Side-chain changes in a minibinder against a ParD-like antitoxin

A lone tryptophan sat among the nonpolar helical residues of the modelled binding site on the target, a Polynucleobacter ParD-like antitoxin from a type II toxin-antitoxin system. All structures and outcomes here were computed rather than measured, and real binding may differ.

Target sequence: MPKVIRLSQNLVMQAREVGGMEGRSPSQQIEYWVRLGKSAEDHSELTGQMLLDIVNAQAQQPNRH

Starting 92-residue binder: MSEEEEFRELSPEEKDIRRVLKPLGGEEDVRAYILLGIPIGKAVKAGIPVEEIFRRIAEAMRRARSPREARENLKEVFLRLDEEVAEREAAQ

Predicted complex (target, then binder):
């Protein structure tokens, strides 16, 4: 059985749309975004904890305790 | 969550994405990279130099005196990038 990927349908659709505008396939577009985020980590003193905080903040609603 | 327990087959696009992501790291790290890359890529497309974006992020992290302040500073960086993107797109 293939593993479940936690990429939202909205993310895949966004990659398809943006990638199409840029002449990239959806996977090439996602790779581009990953490379940018990794470069930001490498060049801007982000840490793994900061990345986890970003992911957690996007998963939480503003009115959650 | 409205997702069911049923098995979900990967589409051809999802298979390609998984293949590309596998050597880049664990799923959680890769998701964080994508979440950073989307607004950065949007700003680059709008004409903001990527080196300037990285510099703003680095300065936000260096100014922070706590993880909470770092998160707040980073959030502000991306809000300002979105404003600049909107301005540049409106000027086009």
């Amino acid at each position: 059985m293939p593993k479940v990927i936690r990429l939202s349908q909205n993310l895949v659709m966004q990659a398809r749309e943006v990638g199409g505008m840029e002449g990239r396939s959806p996977s090439q577009q996602i790779e581009y975004w990953v490379r940018l985020g990794k470069s930001a980590e490498d060049h801007s003193e982000l840490t793994g904890q900061m990345l986890l905080d970003i992911v957690n903040a996007q998963a939480q609603q503003p009115n959650r305790h | 969550m409205s997702e069911e327990e049923e098995f979900r087959e990967l589409s051809p696009e999802e298979k390609d994405i998984r293949r590309v992501l596998k050597p880049l790291g664990g799923e959680e790290d890769v998701r964080a990279y994508i979440l950073l890359g989307i607004p950065i890529g949007k700003a680059v497309k709008a004409g903001i130099p990527v080196e300037e974006i990285f510099r703003r992020i680095a300065e936000a992290m260096r100014r922070a005196r706590s993880p909470r302040e770092a998160r707040e500073n980073l959030k502000e960086v991306f809000l300002r990038l979105d404003e600049e993107v909107a301005e540049r797109e409106a000027a086009q």

Each step altered the binder and was compared with the working design, the best up to that point. Only improvements were carried forward.

Step 1 changed Arg31 to Trp and Met61 to Ile. Arg31, in helix 3, had touched target Arg6 and hydrogen-bonded to its backbone, while Met61, in helix 4, had met target Leu46 and Met50. In silico, the pair looked neutral. Trp31 lay against target Leu11 and Ile61 kept only Leu46, so new packing may have offset the losses.

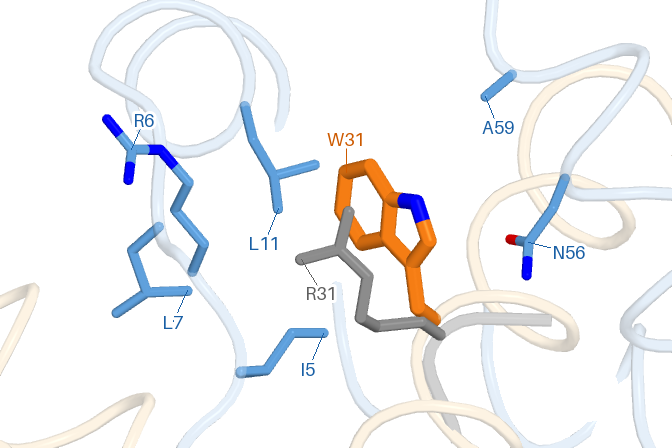
Binder Arg31 (gray) to Trp (orange), with target Arg6 and Leu11 (blue). The close-ups each come from a single predicted structure, whose polar contacts are dashed; the text goes by what most predictions agree on, which may be fewer bonds.

Step 2 changed Arg18, which lay in helix 2 against target Lys3 and Ile5, to Tyr. The predicted outcome was a gain in binding, and Tyr18 was kept. Both Tyr18 and binder Glu6 now met target Val4, while binder Leu21 and Ile34 reached target Leu7. An uncharged ring probably suited this nonpolar, positively charged stretch better than another positive charge did.

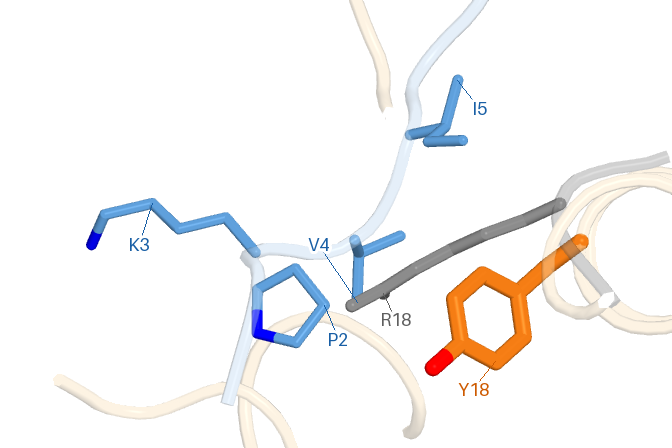
Arg18 to Tyr, with target Lys3, Val4 and Ile5.

Step 3 changed Pro67, a helix 5 residue without a stable target contact, to Leu. The binder was predicted to grip about as well as before. Leu67 only grazed target Gln49, Met50 and Asp53, presumably burying too little surface to matter.

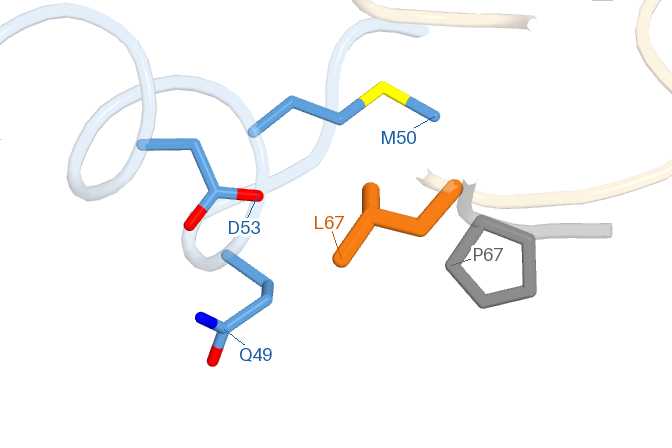
Pro67 to Leu, with target Gln49, Met50 and Asp53.

Step 4 changed Ile34 to Leu and Leu36 to His, both in helix 3. Ile34 had nestled among target Leu7, Leu11, Ile30, Trp33 and Val34, and Leu36 against target Gly37 and Leu51. Computationally, this looked like a large downgrade. The binder could not be placed reliably. Altered branching at position 34, a polar ring at 36, or both may have spoiled the fit.

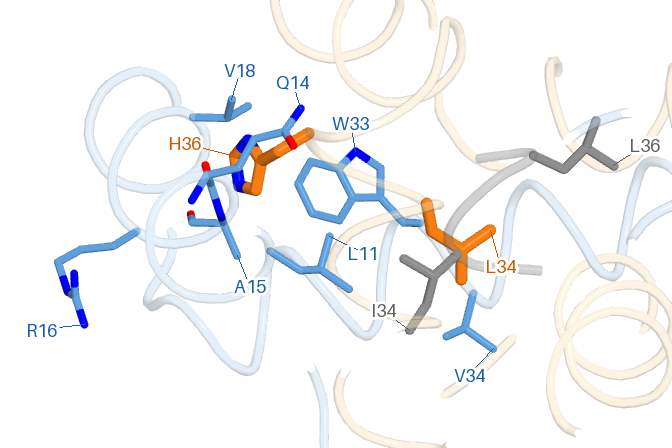
Ile34 to Leu and Leu36 to His, overlaid on the earlier pose, with target Leu11, Trp33 and Val34.

Step 5 changed Leu36 alone to Lys, at its contact with target Gly37 and Leu51. Relative to the working design, the modelled result was a large loss. No dependable pose emerged, plausibly because this close, nonpolar contact offered nothing to compensate a buried charge.

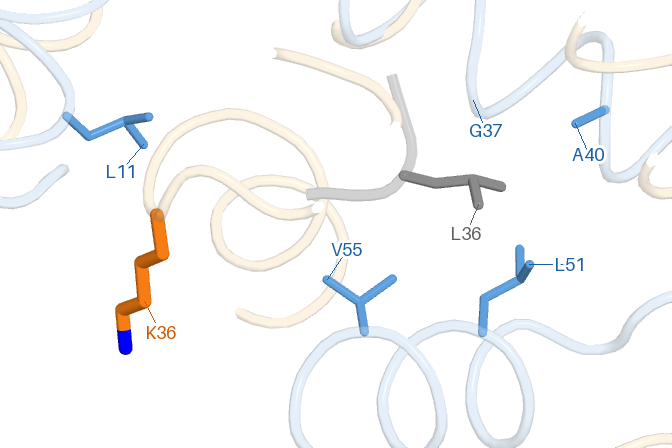
Leu36 to Lys, overlaid on the earlier pose, with target Gly37 and Leu51.

Step 6 changed Ile34, within the cluster around target Ile30 and Trp33, to Glu. The expected grip was far weaker, and the arrangement of the complex became uncertain. A carboxylate would probably have had to shed its water without finding a charged partner.

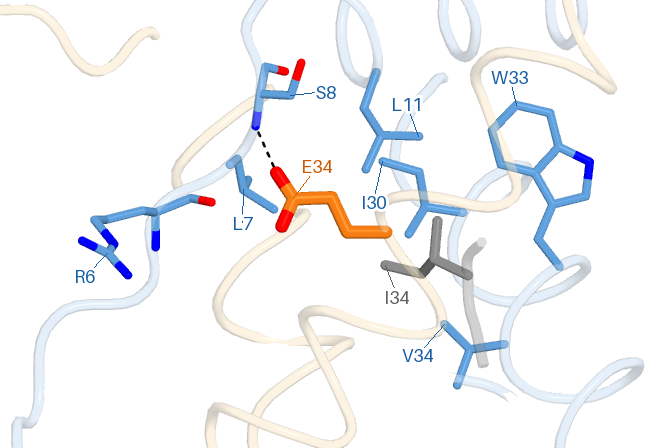
Ile34 to Glu, with target Leu7, Leu11, Ile30 and Trp33.

Step 7 changed Glu9, in helix 1 and without a lasting target contact, to Tyr. In silico, it appeared to make little difference. The tyrosine likewise found no steady partner.

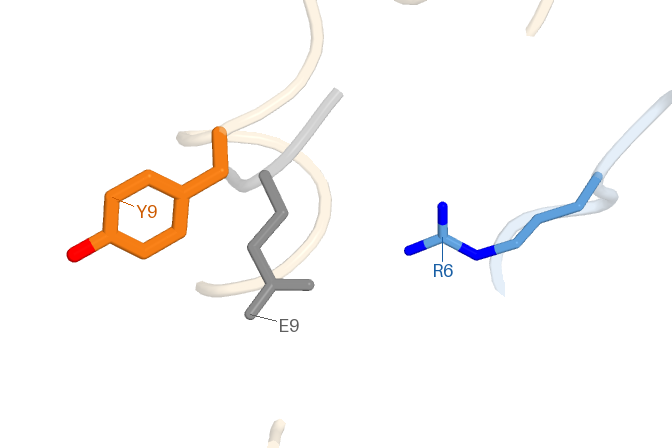
Glu9 to Tyr, with target Arg6.

Step 8 changed Ala32 to Phe and Leu79 to Ile. Ala32, in helix 3, had rested on target Leu51 and Leu52, and Leu79, in helix 5, had brushed target Gln58. The computed binding outcome was about even. Phe32 kept only Leu51, which binder Leu36 no longer touched, and Ile79 made no regular contact. The ring may have merely replaced existing packing.

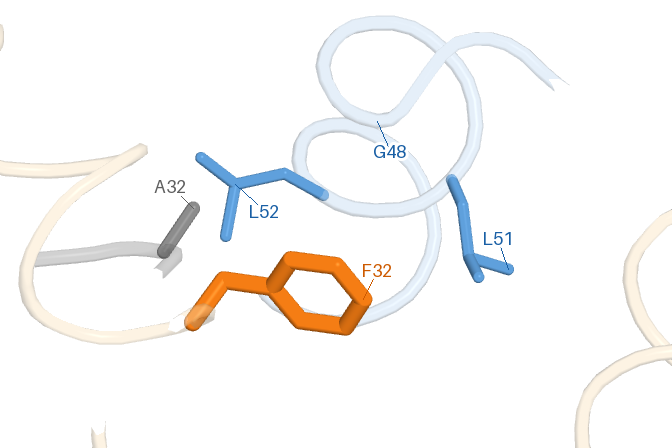
Ala32 to Phe, with target Gly48, Leu51 and Leu52.

Step 9 changed Glu9, still free of the target, to Phe. The modelled hold stayed much the same. Like tyrosine, phenylalanine remained unengaged, suggesting that the position lay outside the interface.

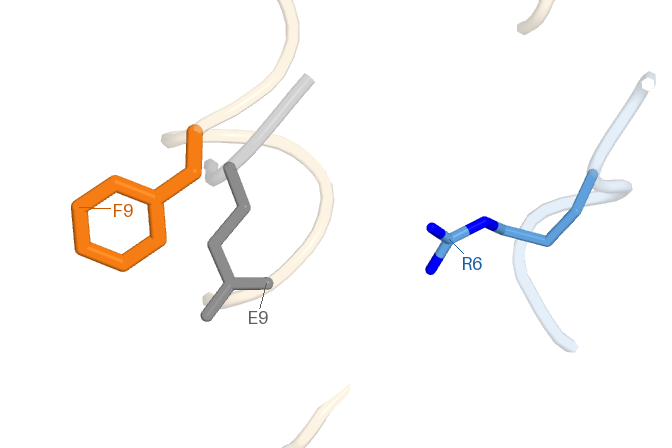
Glu9 to Phe, with target Arg6.

Step 10 changed Leu10 to Ile and Leu36 to Val. Leu10, in the loop after helix 1, had skimmed target Val4 and Arg6, while Leu36 had met target Gly37 and Leu51. In the prediction, the pair looked like a downgrade. Ile10 lost its light contacts and Val36 kept only Leu51. Binder Glu6 left target Val4 and binder Ile34 left target Leu7, although new contacts included a hydrogen bond from binder Asp16 to target Ser27. Shape probably mattered, since both replacements were nonpolar, but neither could be singled out.

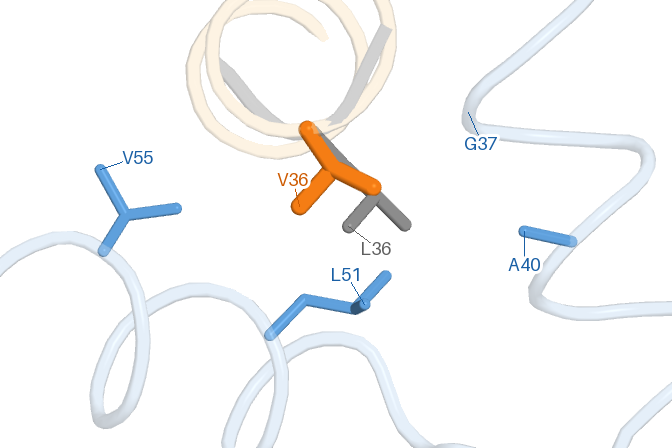
Leu36 to Val, with target Gly37 and Leu51.

Step 11 changed Ala32, beside target Leu51 and Leu52, to Phe on its own. Predicted binding was level with the working design. The ring reached target Leu51, Ile54 and Val55 but gave up Leu52, so wider contact brought no evident benefit.

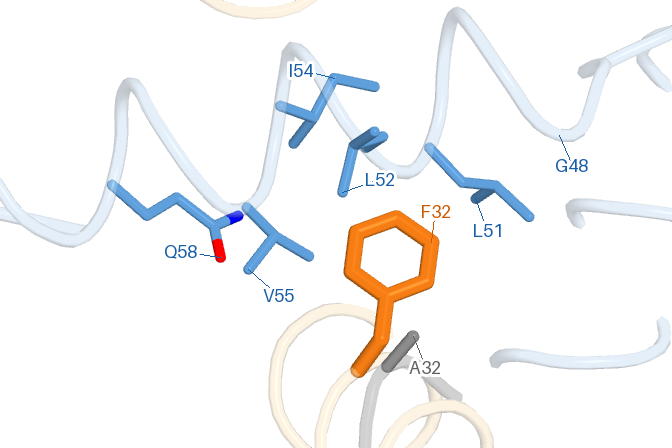
Ala32 to Phe, with target Leu51, Leu52, Ile54 and Val55.

Step 12 changed Leu10, lightly touching target Val4 and Arg6, to Glu. The binder was predicted to grip less well. Glu10 made no stable contact, and although binder Tyr18 gained target Ile5, binder Glu6 and Ile34 again lost target Val4 and Leu7, respectively. The same losses had accompanied Ile10, suggesting that leucine helped seat the target's N-terminal segment.

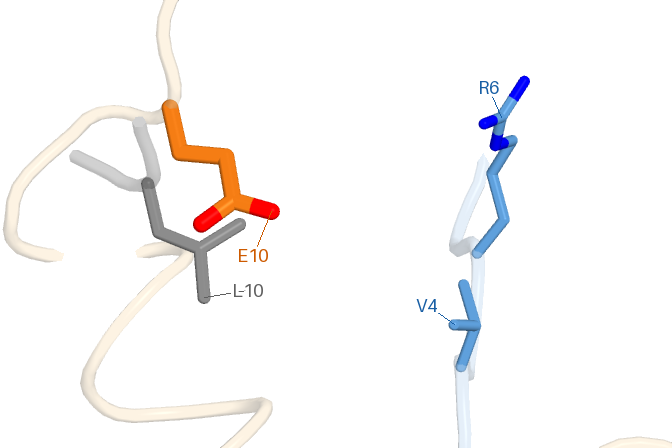
Leu10 to Glu, with target Val4 and Arg6.

Step 13 changed both Leu10, at the edge of target Val4 and Arg6, and Ile34, in the cluster around target Trp33, to Lys. The calculation indicated a severe downgrade and gave no trustworthy pose. Charge at position 34 was a likely cause, as with glutamate, though Lys10 may have contributed.

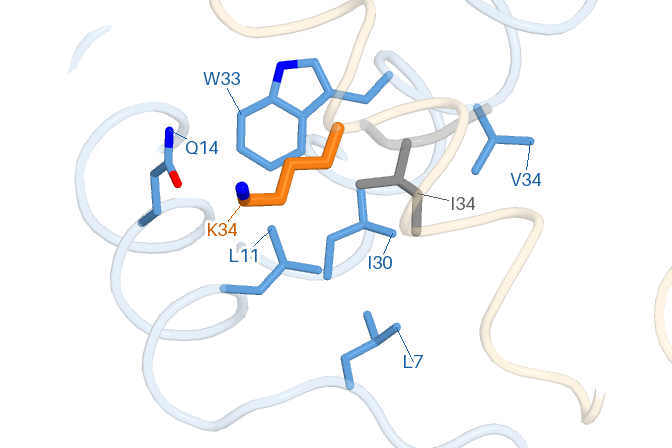
Ile34 to Lys, overlaid on the earlier pose, with target Leu11, Ile30 and Trp33.

Step 14 changed Gly26, a loop residue in marginal contact with target Ile5, to Met. The expected outcome was neither gain nor loss. Met26 found no steady partner, and a new contact between binder Glu3 and target Pro2 apparently added little.

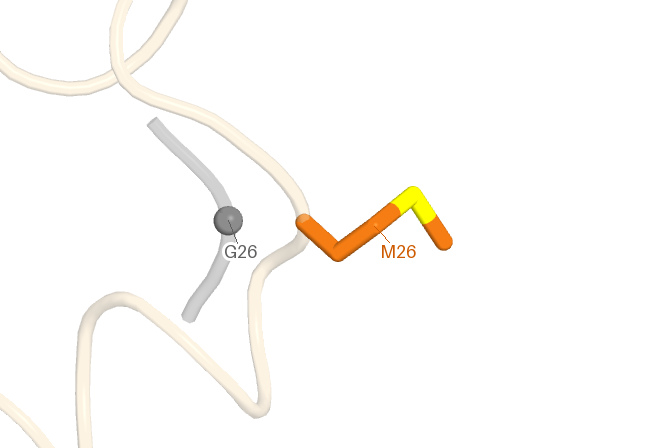
Gly26 to Met, with no target residue near enough to draw.

Step 15 changed Glu6 to Asp and Leu35 to Trp. Glu6, in helix 1, had touched target Val4 and hydrogen-bonded to its backbone, and Leu35, in helix 3, had met target Val55. The computed grip was about the same. The shorter Asp6 only brushed target Arg6, whereas Trp35 spread over target Ile54, Val55 and Gln58, so opposing effects may have cancelled.

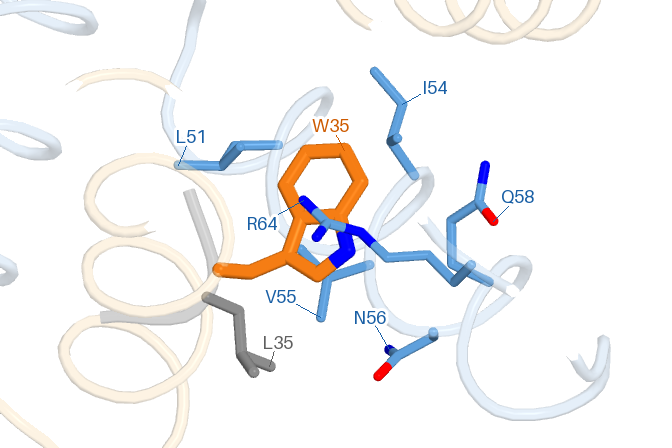
Leu35 to Trp, with target Ile54, Val55 and Gln58.

Step 16 changed Ala32, against target Leu51 and Leu52, to Leu, and Leu74, in helix 5 against target Ile54, to Ile. In silico, this looked like an even trade. Leu32 retained only Leu51, while Ile74 kept Ile54 and added target Leu46. Extra bulk at position 32 again seemed to offer no advantage.

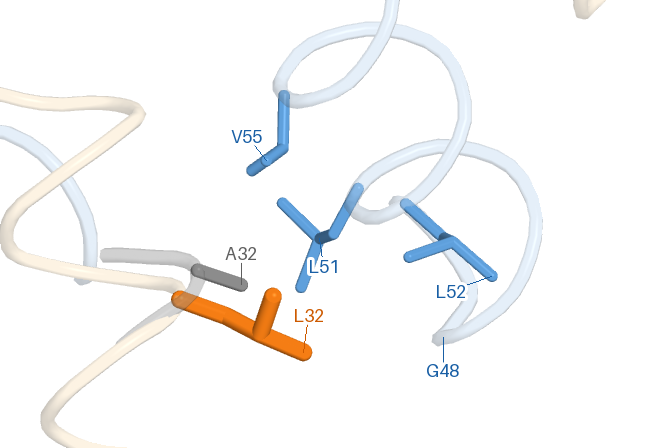
Ala32 to Leu, with target Leu51 and Leu52.

Step 17 changed Leu21 to Val and Lys22 to Ser in helix 2. Leu21 had contacted target Ile5, Leu7 and Ile30, whereas Lys22 had no regular partner. The modelled outcome was a gain over the working design, and both changes were kept. Val21 retained only Ile5, which Ser22 also grazed. Binder Glu3 and Tyr18 gained hydrogen bonds to the backbone of target Val4 and Pro2, respectively, and binder Phe7 met target Met1. Smaller side chains may have let the target's N-terminus settle closer, though their separate roles were untested.

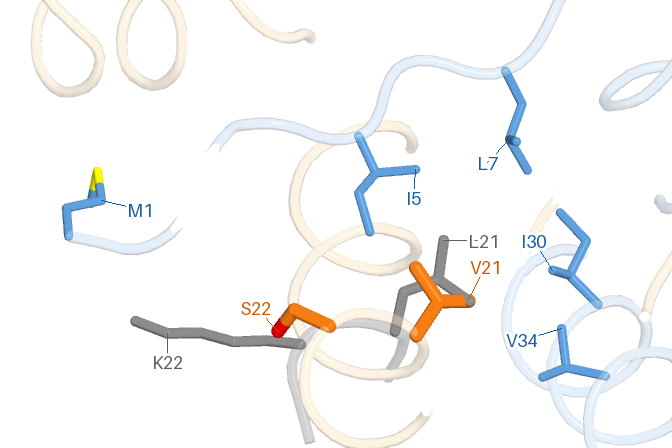
Leu21 to Val and Lys22 to Ser, with target Ile5, Leu7 and Ile30.

Step 18 changed Pro39, in helix 3 and without a persistent target contact, to Thr. The binder was predicted to grip better, and Thr39 was kept. It only skimmed target Val55, but binder Asp29 now hydrogen-bonded to target Gln49, and binder Ala32 and Leu35 reached target Gln49 and Leu52, respectively. Some contacts lapsed, including that of Ala32 with target Leu51. Proline lacks the backbone hydrogen used in helical bonding, so replacing it may have let the helix reseat.

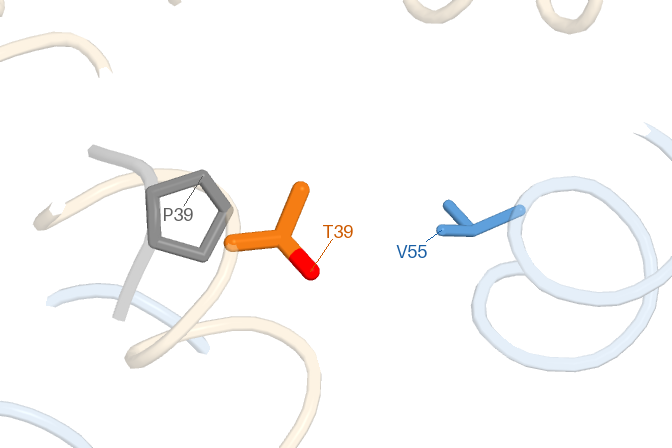
Pro39 to Thr, with target Val55.

Step 19 changed Lys75, which lay in helix 5 against target Ile54, to Leu. Computationally, it looked like a large downgrade. Leu75 merely brushed target Ala57. Binder Ala32, Phe54 and Ala58 lost target Leu52, Leu36 and His43, respectively, although binder Arg31 and Tyr33 regained target Arg6 and Gly37. Lysine's longer reach may have mattered, but the contacts did not fully explain so large a loss.

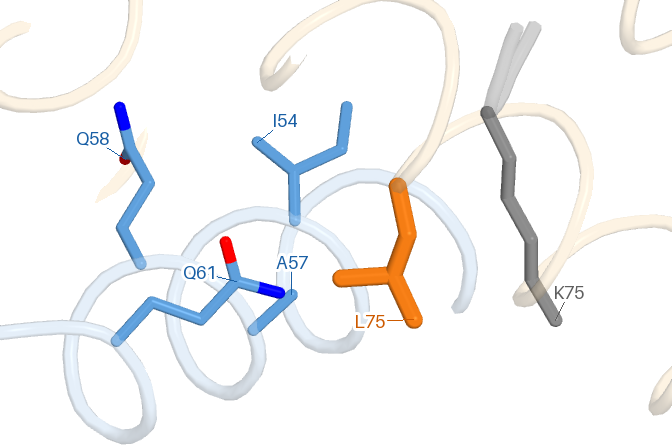
Lys75 to Leu, with target Ile54 and Ala57.

The best design overall came from step 18 and carried Arg18 to Tyr, Leu21 to Val, Lys22 to Ser and Pro39 to Thr. It was predicted to bind far better than the start, with a confidently modelled interface.

Final sequence: MSEEEEFRELSPEEKDIYRVVSPLGGEEDVRAYILLGITIGKAVKAGIPVEEIFRRIAEAMRRARSPREARENLKEVFLRLDEEVAEREAAQ

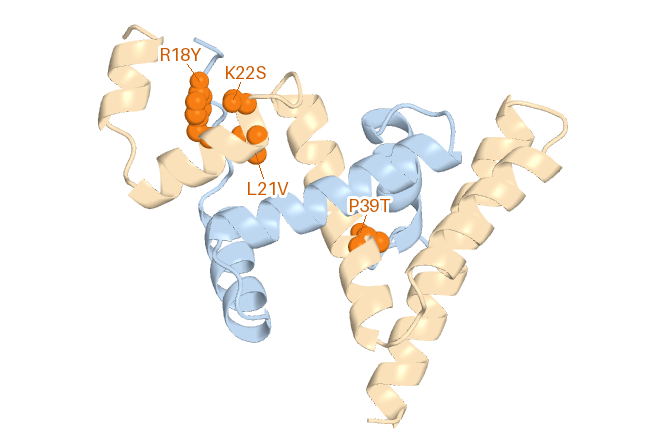
The final complex, with the target pale blue, the binder pale orange and side chains differing from the start as orange spheres.

Overall, the predictions favored a nonpolar core, with binder Ile34 against target Leu7, Leu11, Ile30 and Val34, and binder Leu36 against target Gly48, Leu51 and Leu52. Binder Ile17, Tyr33, Ile38 and Phe54 extended this surface, with Ile38 on target Trp33, and binder Glu13 and Lys45 formed salt bridges to target Arg16 and Glu22, though none of these was varied. Along the target's N-terminus, the predictions preferred a binder with aromatic Tyr18, Leu10, and the smaller Val21 and Ser22 taken together. Elsewhere they favored threonine over proline at binder position 39 and the long Lys75 beside target Ile54. Added bulk at binder positions 9, 26, 32 and 67 brought no predicted benefit. The changes they disfavored were charge at 34 or 36, glutamate at 10, leucine at 75, and the pairings of Leu34 with His36 and Ile10 with Val36.